Substitutions in a minibinder against a ParB/Srx family protein

The target is a ParB/Srx family N-terminal domain-containing protein from Bacillaceae.

Target sequence: MKIEIDYSGWKFYDDIVREYGDYYYYDYGVNTVYVDDIIGLSYEGVLSQEKLDRLSKSIKENGYYFKRYQDLHLVLMPNGFYSVCSGGNHRPYLAKKLGIKKIKCAMEILIPKNILTEEQIKKCEDIDPVNTDHPYFRQLCEEYNLLPKQMRVNLNYTL

Starting binder, 64 residues: MLVMRRILVDYKGRDVQLQADYDPATGRIVRARLAINNKPVPQADLEALAEENRAELAYDPDEP

This is the structural model for those sequences.
Amino acid sequence: MKIEIDYSGWKFYDDIVREYGDYYYYDYGVNTVYVDDIIGLSYEGVLSQEKLDRLSKSIKENGYYFKRYQDLHLVLMPNGFYSVCSGGNHRPYLAKKLGIKKIKCAMEILIPKNILTEEQIKKCEDIDPVNTDHPYFRQLCEEYNLLPKQMRVNLNYTL
Amino acid sequence: MLVMRRILVDYKGRDVQLQADYDPATGRIVRARLAINNKPVPQADLEALAEENRAELAYDPDEP
């Protein structure tokens, strides 16, 4: 089946994140996400038909792969959906078309400043800017329910 | 057309994400930033980081 470029139904990163205003990054790291929760691409026009054809063939023959941190970058937004925020745009596009339900990616979590108290913002401002994986950001994600949904494989056996 | 890349780089002894707009036709790095909180990084530092990591920036995640 030939997979063609069609942006209908997709949103785009700058349009999506603009509504959250100023924010902090939490660099969550590598995770597996549900493809149905990925709603955005980096920008309109980002897909190449030649790349779709080559990557589609590779995935059909060898399966989906994630070998390097930069293979796919997603941002998790407070509404529980993801957008591509950097490279790897062809991967979620193809995953939807090929019926792949879950894919591995690198991800960050968006923490809007406007949900934080003044004291919380002061603490964030005191963290060295390079420490985007600082435990305090994880703590804020827990407090404000910003963490990704857990995959249900292991929890089914314990519940 | 420019493509956006994110890679891990060493900056002041810490692993941080460098994000760059990269032109694959010319190999030119158009602009770069660190994906860090709070404030911008000196442009000279960004240019040095991007140049030091050129091969990793050239990696196309959608080319098998």

All structures and binding effects here come from computation, and none has been measured.

1. Problem: Are R5H, R6A and E63G together predicted to make this binder stickier to the target? Solution: No, less sticky. The variant removes two arginines from the binder's first strand and a glutamate from its C-terminal loop. Neither it nor the starting design has a reliably modelled placement on the target, so contacts cannot explain the decline.

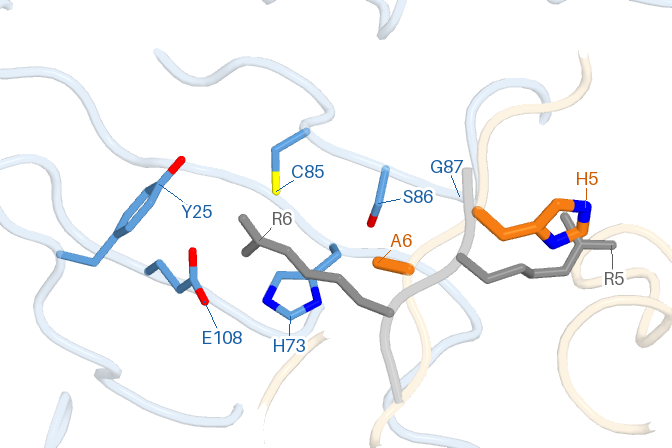
R6A and R5H near target His73, Ser86 and Glu108, with old side chains in gray, new ones in orange and target residues in blue. These views use one predicted model apiece and draw its polar contacts as dashes; the text counts only contacts that most of the models share.

2. Problem: In predicted binding, is Y59R an improvement or a regression over the running best? Solution: A regression. An aromatic ring in the binder's C-terminal loop gives way to a flexible, positively charged side chain. The binding arrangement is uncertain both before and after, and the starting design remains the running best.

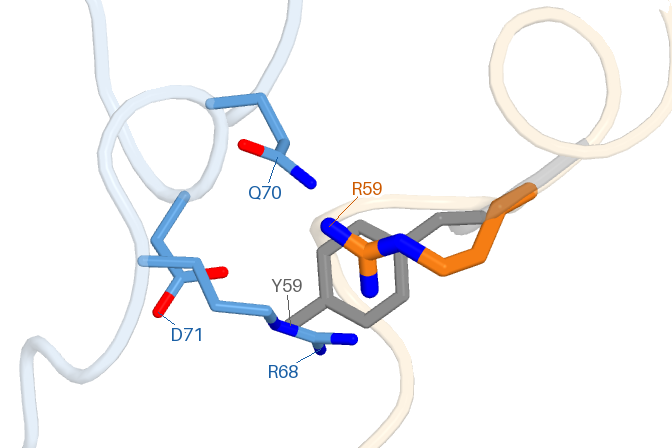
Y59R with target Arg68, Gln70 and Asp71.

3. Problem: Would P64K be expected to hurt the binder's grip on the target? Solution: Yes, it should weaken binding. Lysine replaces the rigid proline at the binder's very end, adding charge and flexibility. With neither version docked convincingly, no particular contact can be blamed.

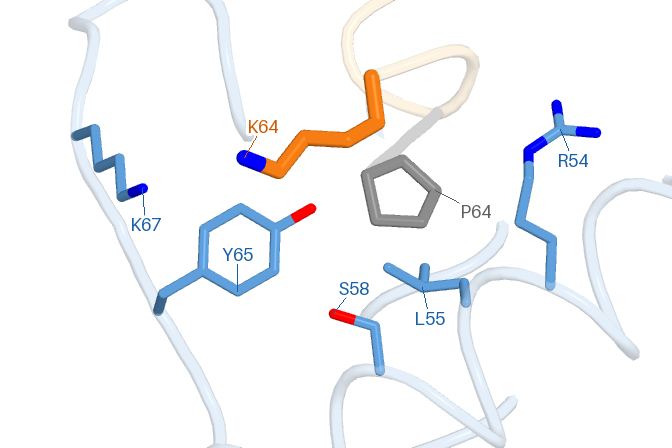
P64K with target Arg54, Leu55 and Ser58.

4. Problem: Should I prioritize Y59T when choosing which binders to make? Solution: No, deprioritize it; predicted binding falls. Threonine keeps a hydroxyl at this loop position but lacks tyrosine's ring and reach. The binder's placement stays unresolved, so the structures offer no explanation.

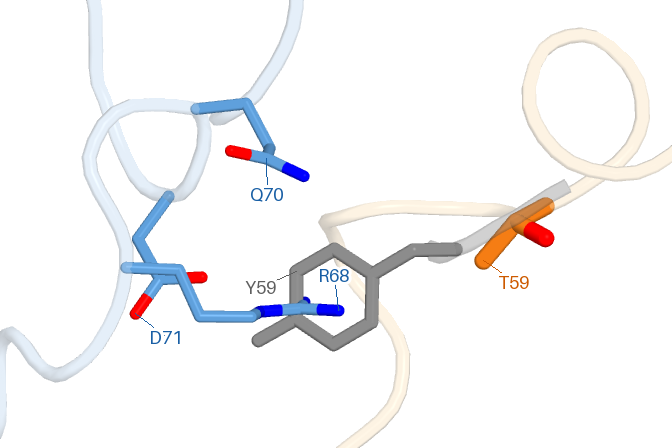
Y59T beside target Arg68, Gln70 and Asp71.

5. Problem: Would you keep or drop the variant combining R6Q, N37K and Y59F? Solution: Drop it; computed binding suffers. The binder loses a positive charge on its first strand, gains one in a loop and sheds the hydroxyl of Tyr59. No dependable interface appears, and the three effects cannot be separated.

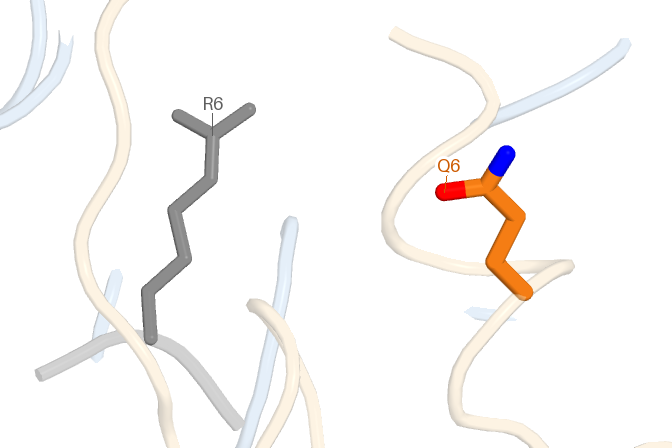
R6Q, with the old binder laid onto the new pose and no target residue close enough to draw.

6. Problem: Does R6W make the binder stickier in the predictions? Solution: No, about equally sticky. A large aromatic side chain replaces arginine on the first strand without settling the binder onto the target. A tie between two uncertain complexes says little about what this position needs, and the starting design stays.

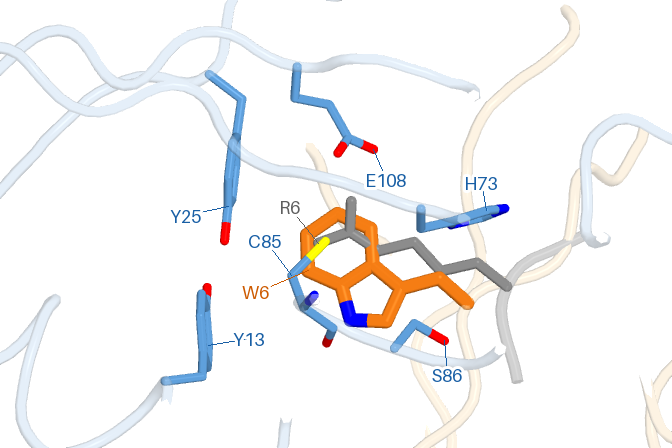
R6W with target Tyr25, His73, Cys85, Ser86 and Glu108.

7. Problem: For modelled binding, is I36H an improvement or a regression over the running best? Solution: A large improvement. The binder now has a credible placement, with its loop residue His36 resting against target Pro129. A flat ring can fit well against proline, and histidine's polarity may suit a partly exposed site better than isoleucine does. One contact hardly explains so large a gain, which probably reflects the whole interface settling. I36H is carried forward.

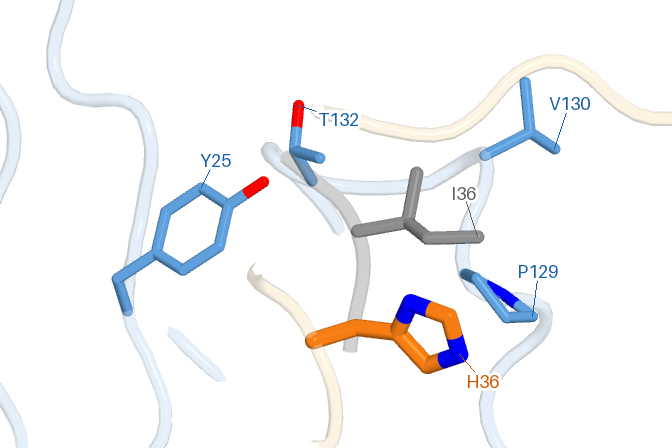
I36H with target Tyr25, Pro129, Val130 and Thr132.

8. Problem: Is D62Y likely to hurt the binder's grip? Solution: Yes, predicted binding weakens sharply. In the running best, the binder's Asp62 forms a salt bridge with target Arg91 and hydrogen bonds to His90 and to the backbone of Asn89 and His90, while lying against Leu55 and Gly88. With tyrosine, the docking becomes uncertain. A small carboxylate suits backbone NH groups and a nearby arginine, and a bulky neutral ring probably cannot take its place.

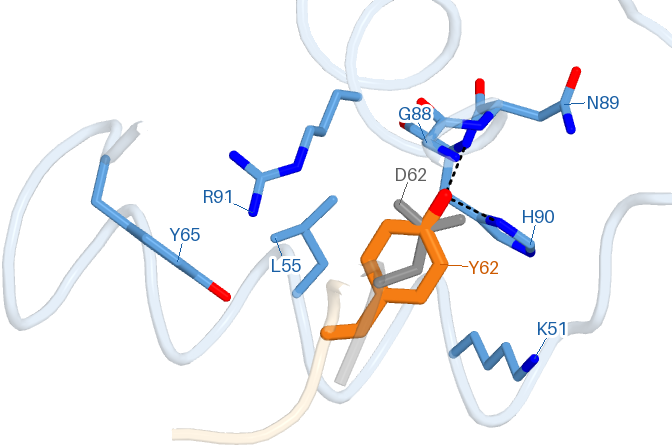
D62Y with target Leu55, Gly88, Asn89, His90 and Arg91.

9. Problem: Should I prioritize a binder carrying A35V, D60H and E63R? Solution: No; expected binding falls steeply. Before the change, the binder's Ala35 touches target Tyr25, and its C-terminal Asp60 and Glu63 form salt bridges with target Lys51 and Arg54, respectively. Afterward no placement is trustworthy. Removing one negative charge and reversing another beside this basic helix is a plausible cause, though the larger valine may also contribute.

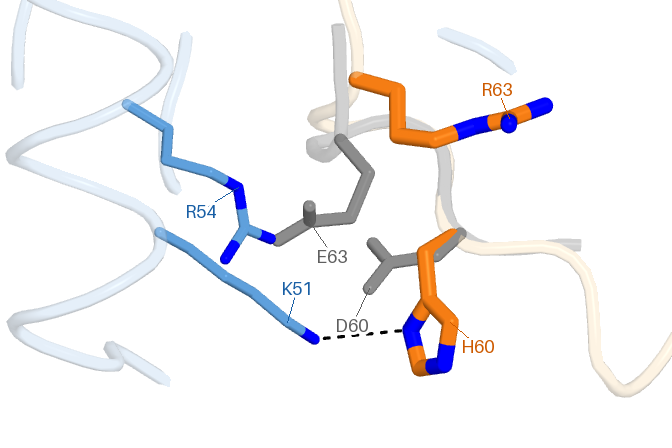
E63R and D60H with target Lys51 and Arg54.

10. Problem: Would you keep or drop the variant with R5S, P61A and E63P? Solution: Drop it; modelled binding suffers badly. The binder's Pro61 lies against target Asp71, Gly87 and Gly88, with a backbone hydrogen bond to Arg91, whereas Ala61 only grazes Gly87. Binder Pro63 gives up the salt bridge to target Arg54, instead sitting against Gln70, Asp71, Gly87 and Gly88 and hydrogen bonding through its backbone to Lys51. The tail seems to have slipped, since binder Asp62 replaces Asp60 as the partner of target Lys51. Binder position 5 makes only slight contact either way, but neighboring Arg6 loses target Ser86 and Glu108. No single substitution can be blamed.

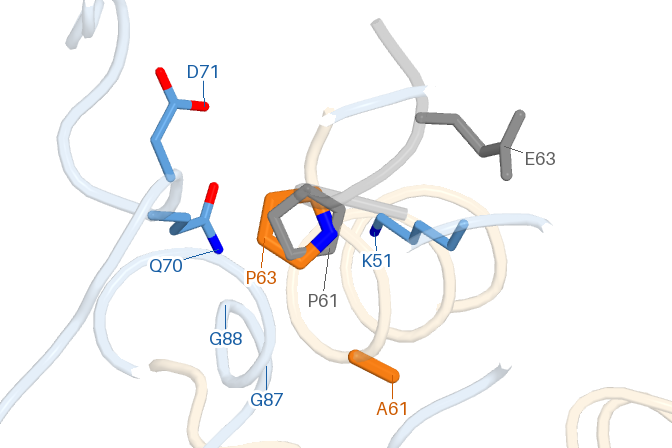
E63P and P61A near target Lys51, Gln70, Asp71, Gly87 and Gly88, with the old binder laid onto the new pose.

11. Problem: Do M1Q, D15E and E56G make the modelled binder stickier? Solution: No, much less sticky. In the running best, the binder's N-terminal Met1 touches target Gly45 and Val46, Asp15 on its second strand touches target Val130, and its helical Glu56 brushes target Gln70. The variant has no well-defined placement. Losing methionine's nonpolar surface or loosening the helix with glycine could each matter, but neither is tested alone.

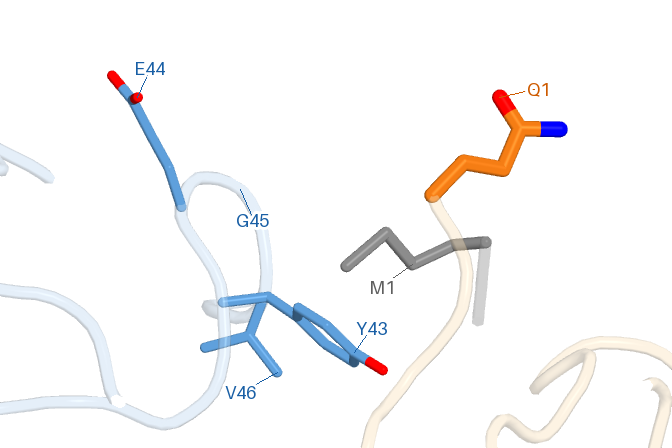
M1Q near target Tyr43, Glu44, Gly45 and Val46, with the variant laid onto the earlier design's pose.

12. Problem: Is P64M predicted to be an improvement or a regression over the running best? Solution: A large regression. The binder's terminal Pro64 nestles against Arg54, Leu55 and Ser58 on a target helix, and with methionine the complex is no longer reliably modelled. Methionine is also nonpolar, so proline's compact, rigid shape is probably what counts. That would fit the earlier decline with lysine too.

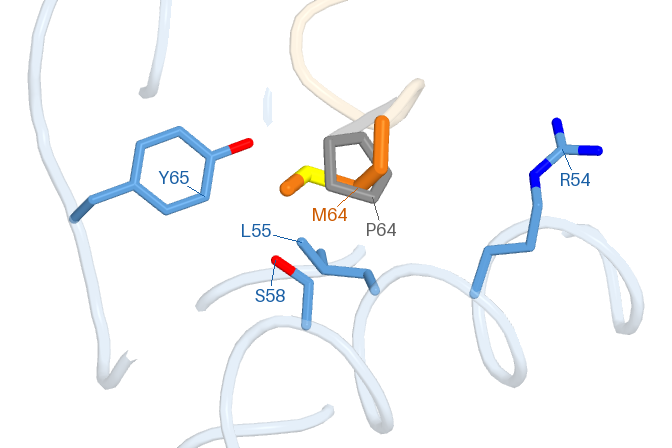
P64M with target Arg54, Leu55, Ser58 and Tyr65.

13. Problem: Would M1I, R14E and Y59H together hurt the predicted grip? Solution: Yes, they would weaken it greatly. Beforehand, binder Met1 touches target Gly45 and Val46, and binder Arg14 forms a salt bridge with target Asp128. Binder Tyr59 lies against target Arg68 and Gln70 and hydrogen bonds to Asp71. The variant's placement is doubtful. Glutamate could repel Asp128 and histidine may fall short of Asp71, but their shares in the loss are unknown.

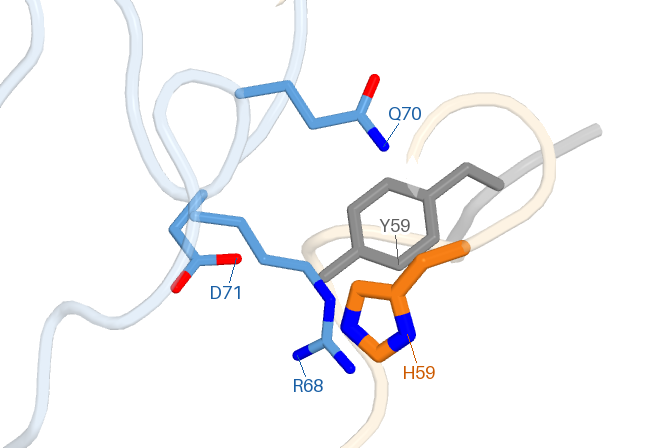
Y59H with target Arg68, Gln70 and Asp71.

14. Problem: With His36 now in the binder, should I prioritize Y59T? Solution: No, deprioritize it; computed binding drops a long way. This single substitution removes the ring that lies along target Arg68 and Gln70, and the docking becomes unreliable. Threonine's hydroxyl is probably too close to the backbone to reach target Asp71. A need for both the ring and its distant hydroxyl would fit all the replacements tried here so far.

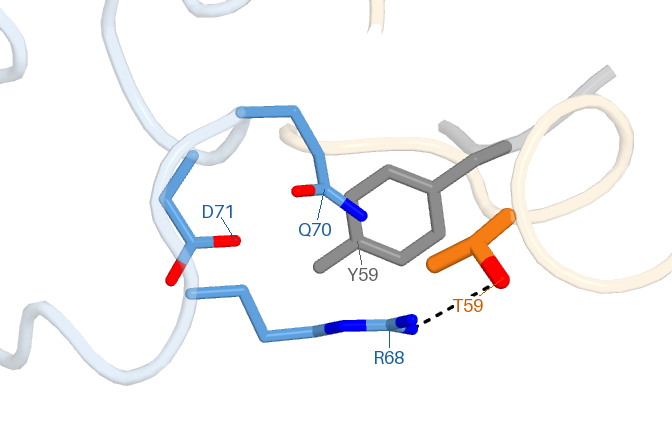
Y59T in the His36 binder, with target Arg68, Gln70 and Asp71.

15. Problem: Would you keep the Q17L variant or drop it? Solution: Drop it; predicted binding suffers heavily. Gln17, on the binder's second strand, only skims target Thr132, and leucine finds no lasting partner. Elsewhere, binder Met1 loses target Gly45, while binder Glu63 gains packing against target Arg54. These small shifts do not explain so large a loss.

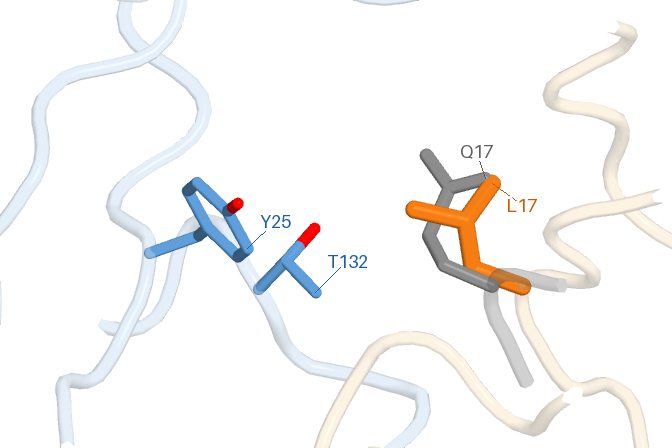
Q17L with target Tyr25 and Thr132.

16. Problem: Are L8H, Q17Y and K39Y expected to make the binder stickier? Solution: Yes, stickier. On the binder's first strand, Leu8 has no persistent contact, but His8 hydrogen bonds to target Asp27 and meets Tyr69 through packing and a backbone hydrogen bond. Binder Tyr17 trades a slight touch on target Thr132 for packing against Asp27, Tyr69, His73 and Glu108, plus a hydrogen bond to His73. Binder loop position 39 stays without a regular partner. The binder's Arg6, Ile7 and Tyr11 gain contacts with target His73, Gln70 and Val130, respectively, while its Met1 and Met4 lose some. Polar rings seem to suit this mixed aromatic and acidic patch, though no substitution can be credited alone. All three are carried forward.

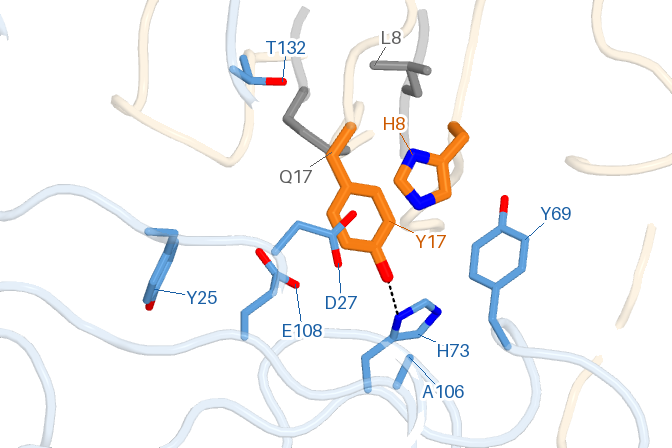
Q17Y and L8H with target Asp27, Tyr69, His73, Glu108 and Thr132.

17. Problem: In computed binding, is the variant with R6Y, D60R and P64D an improvement or a regression over the running best? Solution: A severe regression. The binder's Arg6 lies across target His73, Cys85 and Ser86, with a backbone hydrogen bond to His73 and a salt bridge to Glu108. Its Asp60 pairs with target Lys51, and its Pro64 rests on target Arg54, Leu55 and Ser58. The variant cannot be placed with confidence. Tyrosine lacks the charge, arginine may repel Lys51 and aspartate lacks proline's ring, so any of them could contribute.

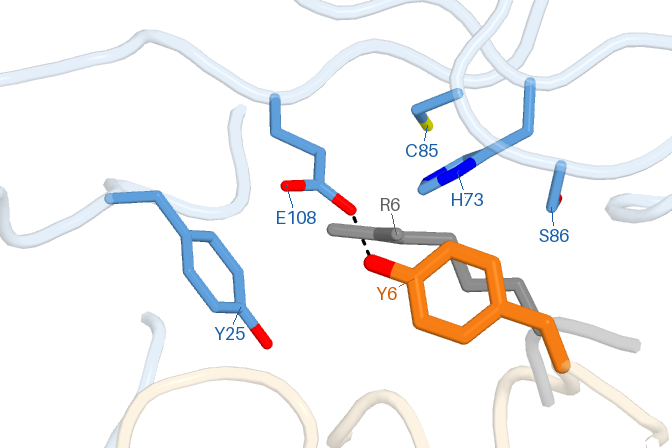
R6Y with target Tyr25, His73, Cys85, Ser86 and Glu108.

18. Problem: Would E56D hurt the binder's modelled grip? Solution: No, it would improve it. The substitution shortens a side chain in the binder's helix while keeping its negative charge. Both versions make a backbone hydrogen bond to target Gln70, so the contacts do not account for the gain. E56D joins the running best.

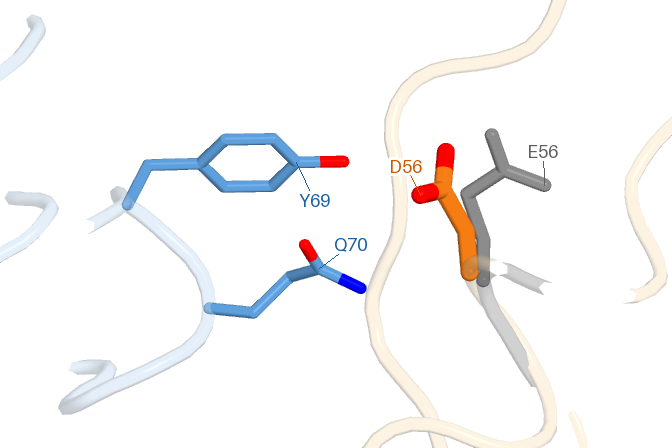
E56D with target Tyr69 and Gln70.

19. Problem: Should I prioritize R6N when choosing which binders to make? Solution: No, deprioritize it; predicted binding falls sharply. The binder's Asn6 still touches target His73 and Ser86, but loses arginine's salt bridge to Glu108 and its contact with Cys85, and the backbone hydrogen bond moves from His73 to Ser86. Binder Met4, Arg14 and Gln19 also lose contacts, while Leu34 and Asp62 gain some. Once the binder is seated, this site appears to need a long, positively charged side chain. The earlier tie with tryptophan involved no settled interface.

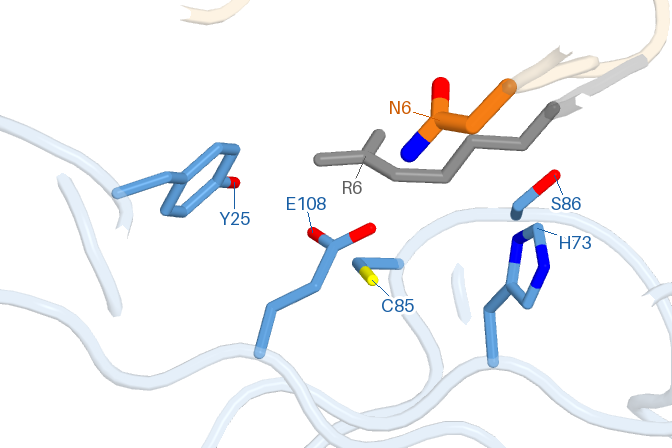
R6N with target Tyr25, His73, Cys85, Ser86 and Glu108.

The best design overall is variant 18, which carries L8H, Q17Y, I36H, K39Y and E56D. It is predicted to bind far better than the starting design, with a confidently modelled interface.

Final binder sequence: MLVMRRIHVDYKGRDVYLQADYDPATGRIVRARLAHNNYPVPQADLEALAEENRADLAYDPDEP

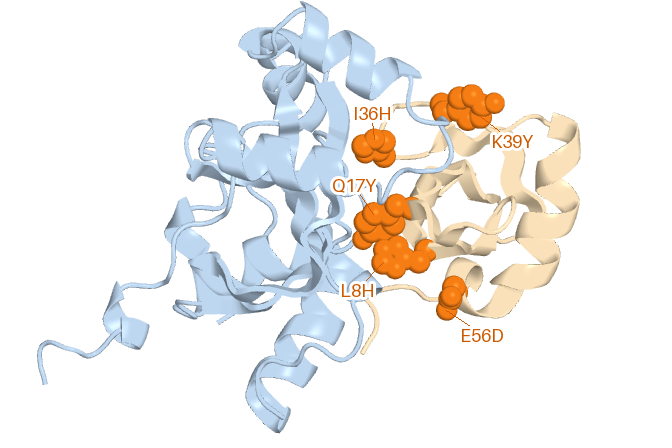
The whole final complex, with the target in pale blue, the binder in pale orange and side chains that differ from the start as orange spheres.

The predictions favor a binder that engages three areas of this target. The first takes an acidic tail with compact prolines. In the final model, binder Asp60 and Glu63 pair with target Lys51 and Arg54, and binder Asp62 hydrogen bonds to target His90. Binder Pro61 fits against target Gly87 and Gly88, and Pro64 against the target's Leu55 helix. Just ahead of these, binder Tyr59 supplies a ring and a hydroxyl for target Arg68, Gln70 and Asp71, and aspartate is preferred to glutamate at binder position 56.

The second area, around target Asp27, Tyr69, His73 and Glu108, favors arginine at binder position 6. It also accommodates polar rings at binder positions 8 and 17, although those are tested only as part of a group.

The third favors histidine over isoleucine at binder position 36. In the final model, His36 lies against target Tyr24, Thr132 and Phe137 and hydrogen bonds to the backbone of Tyr25, while binder Tyr11, Arg14, Leu34, Asn37 and Tyr39 gather around target Pro129 and Val130.

The predictions argue against removing or reversing the tail's negative charges, replacing its prolines or Tyr59, shortening Arg6 and putting leucine at binder position 17. Single substitutions support this advice at positions 6, 17, 59, 62 and 64, while the case for 60, 61 and 63 rests on contacts and combined changes.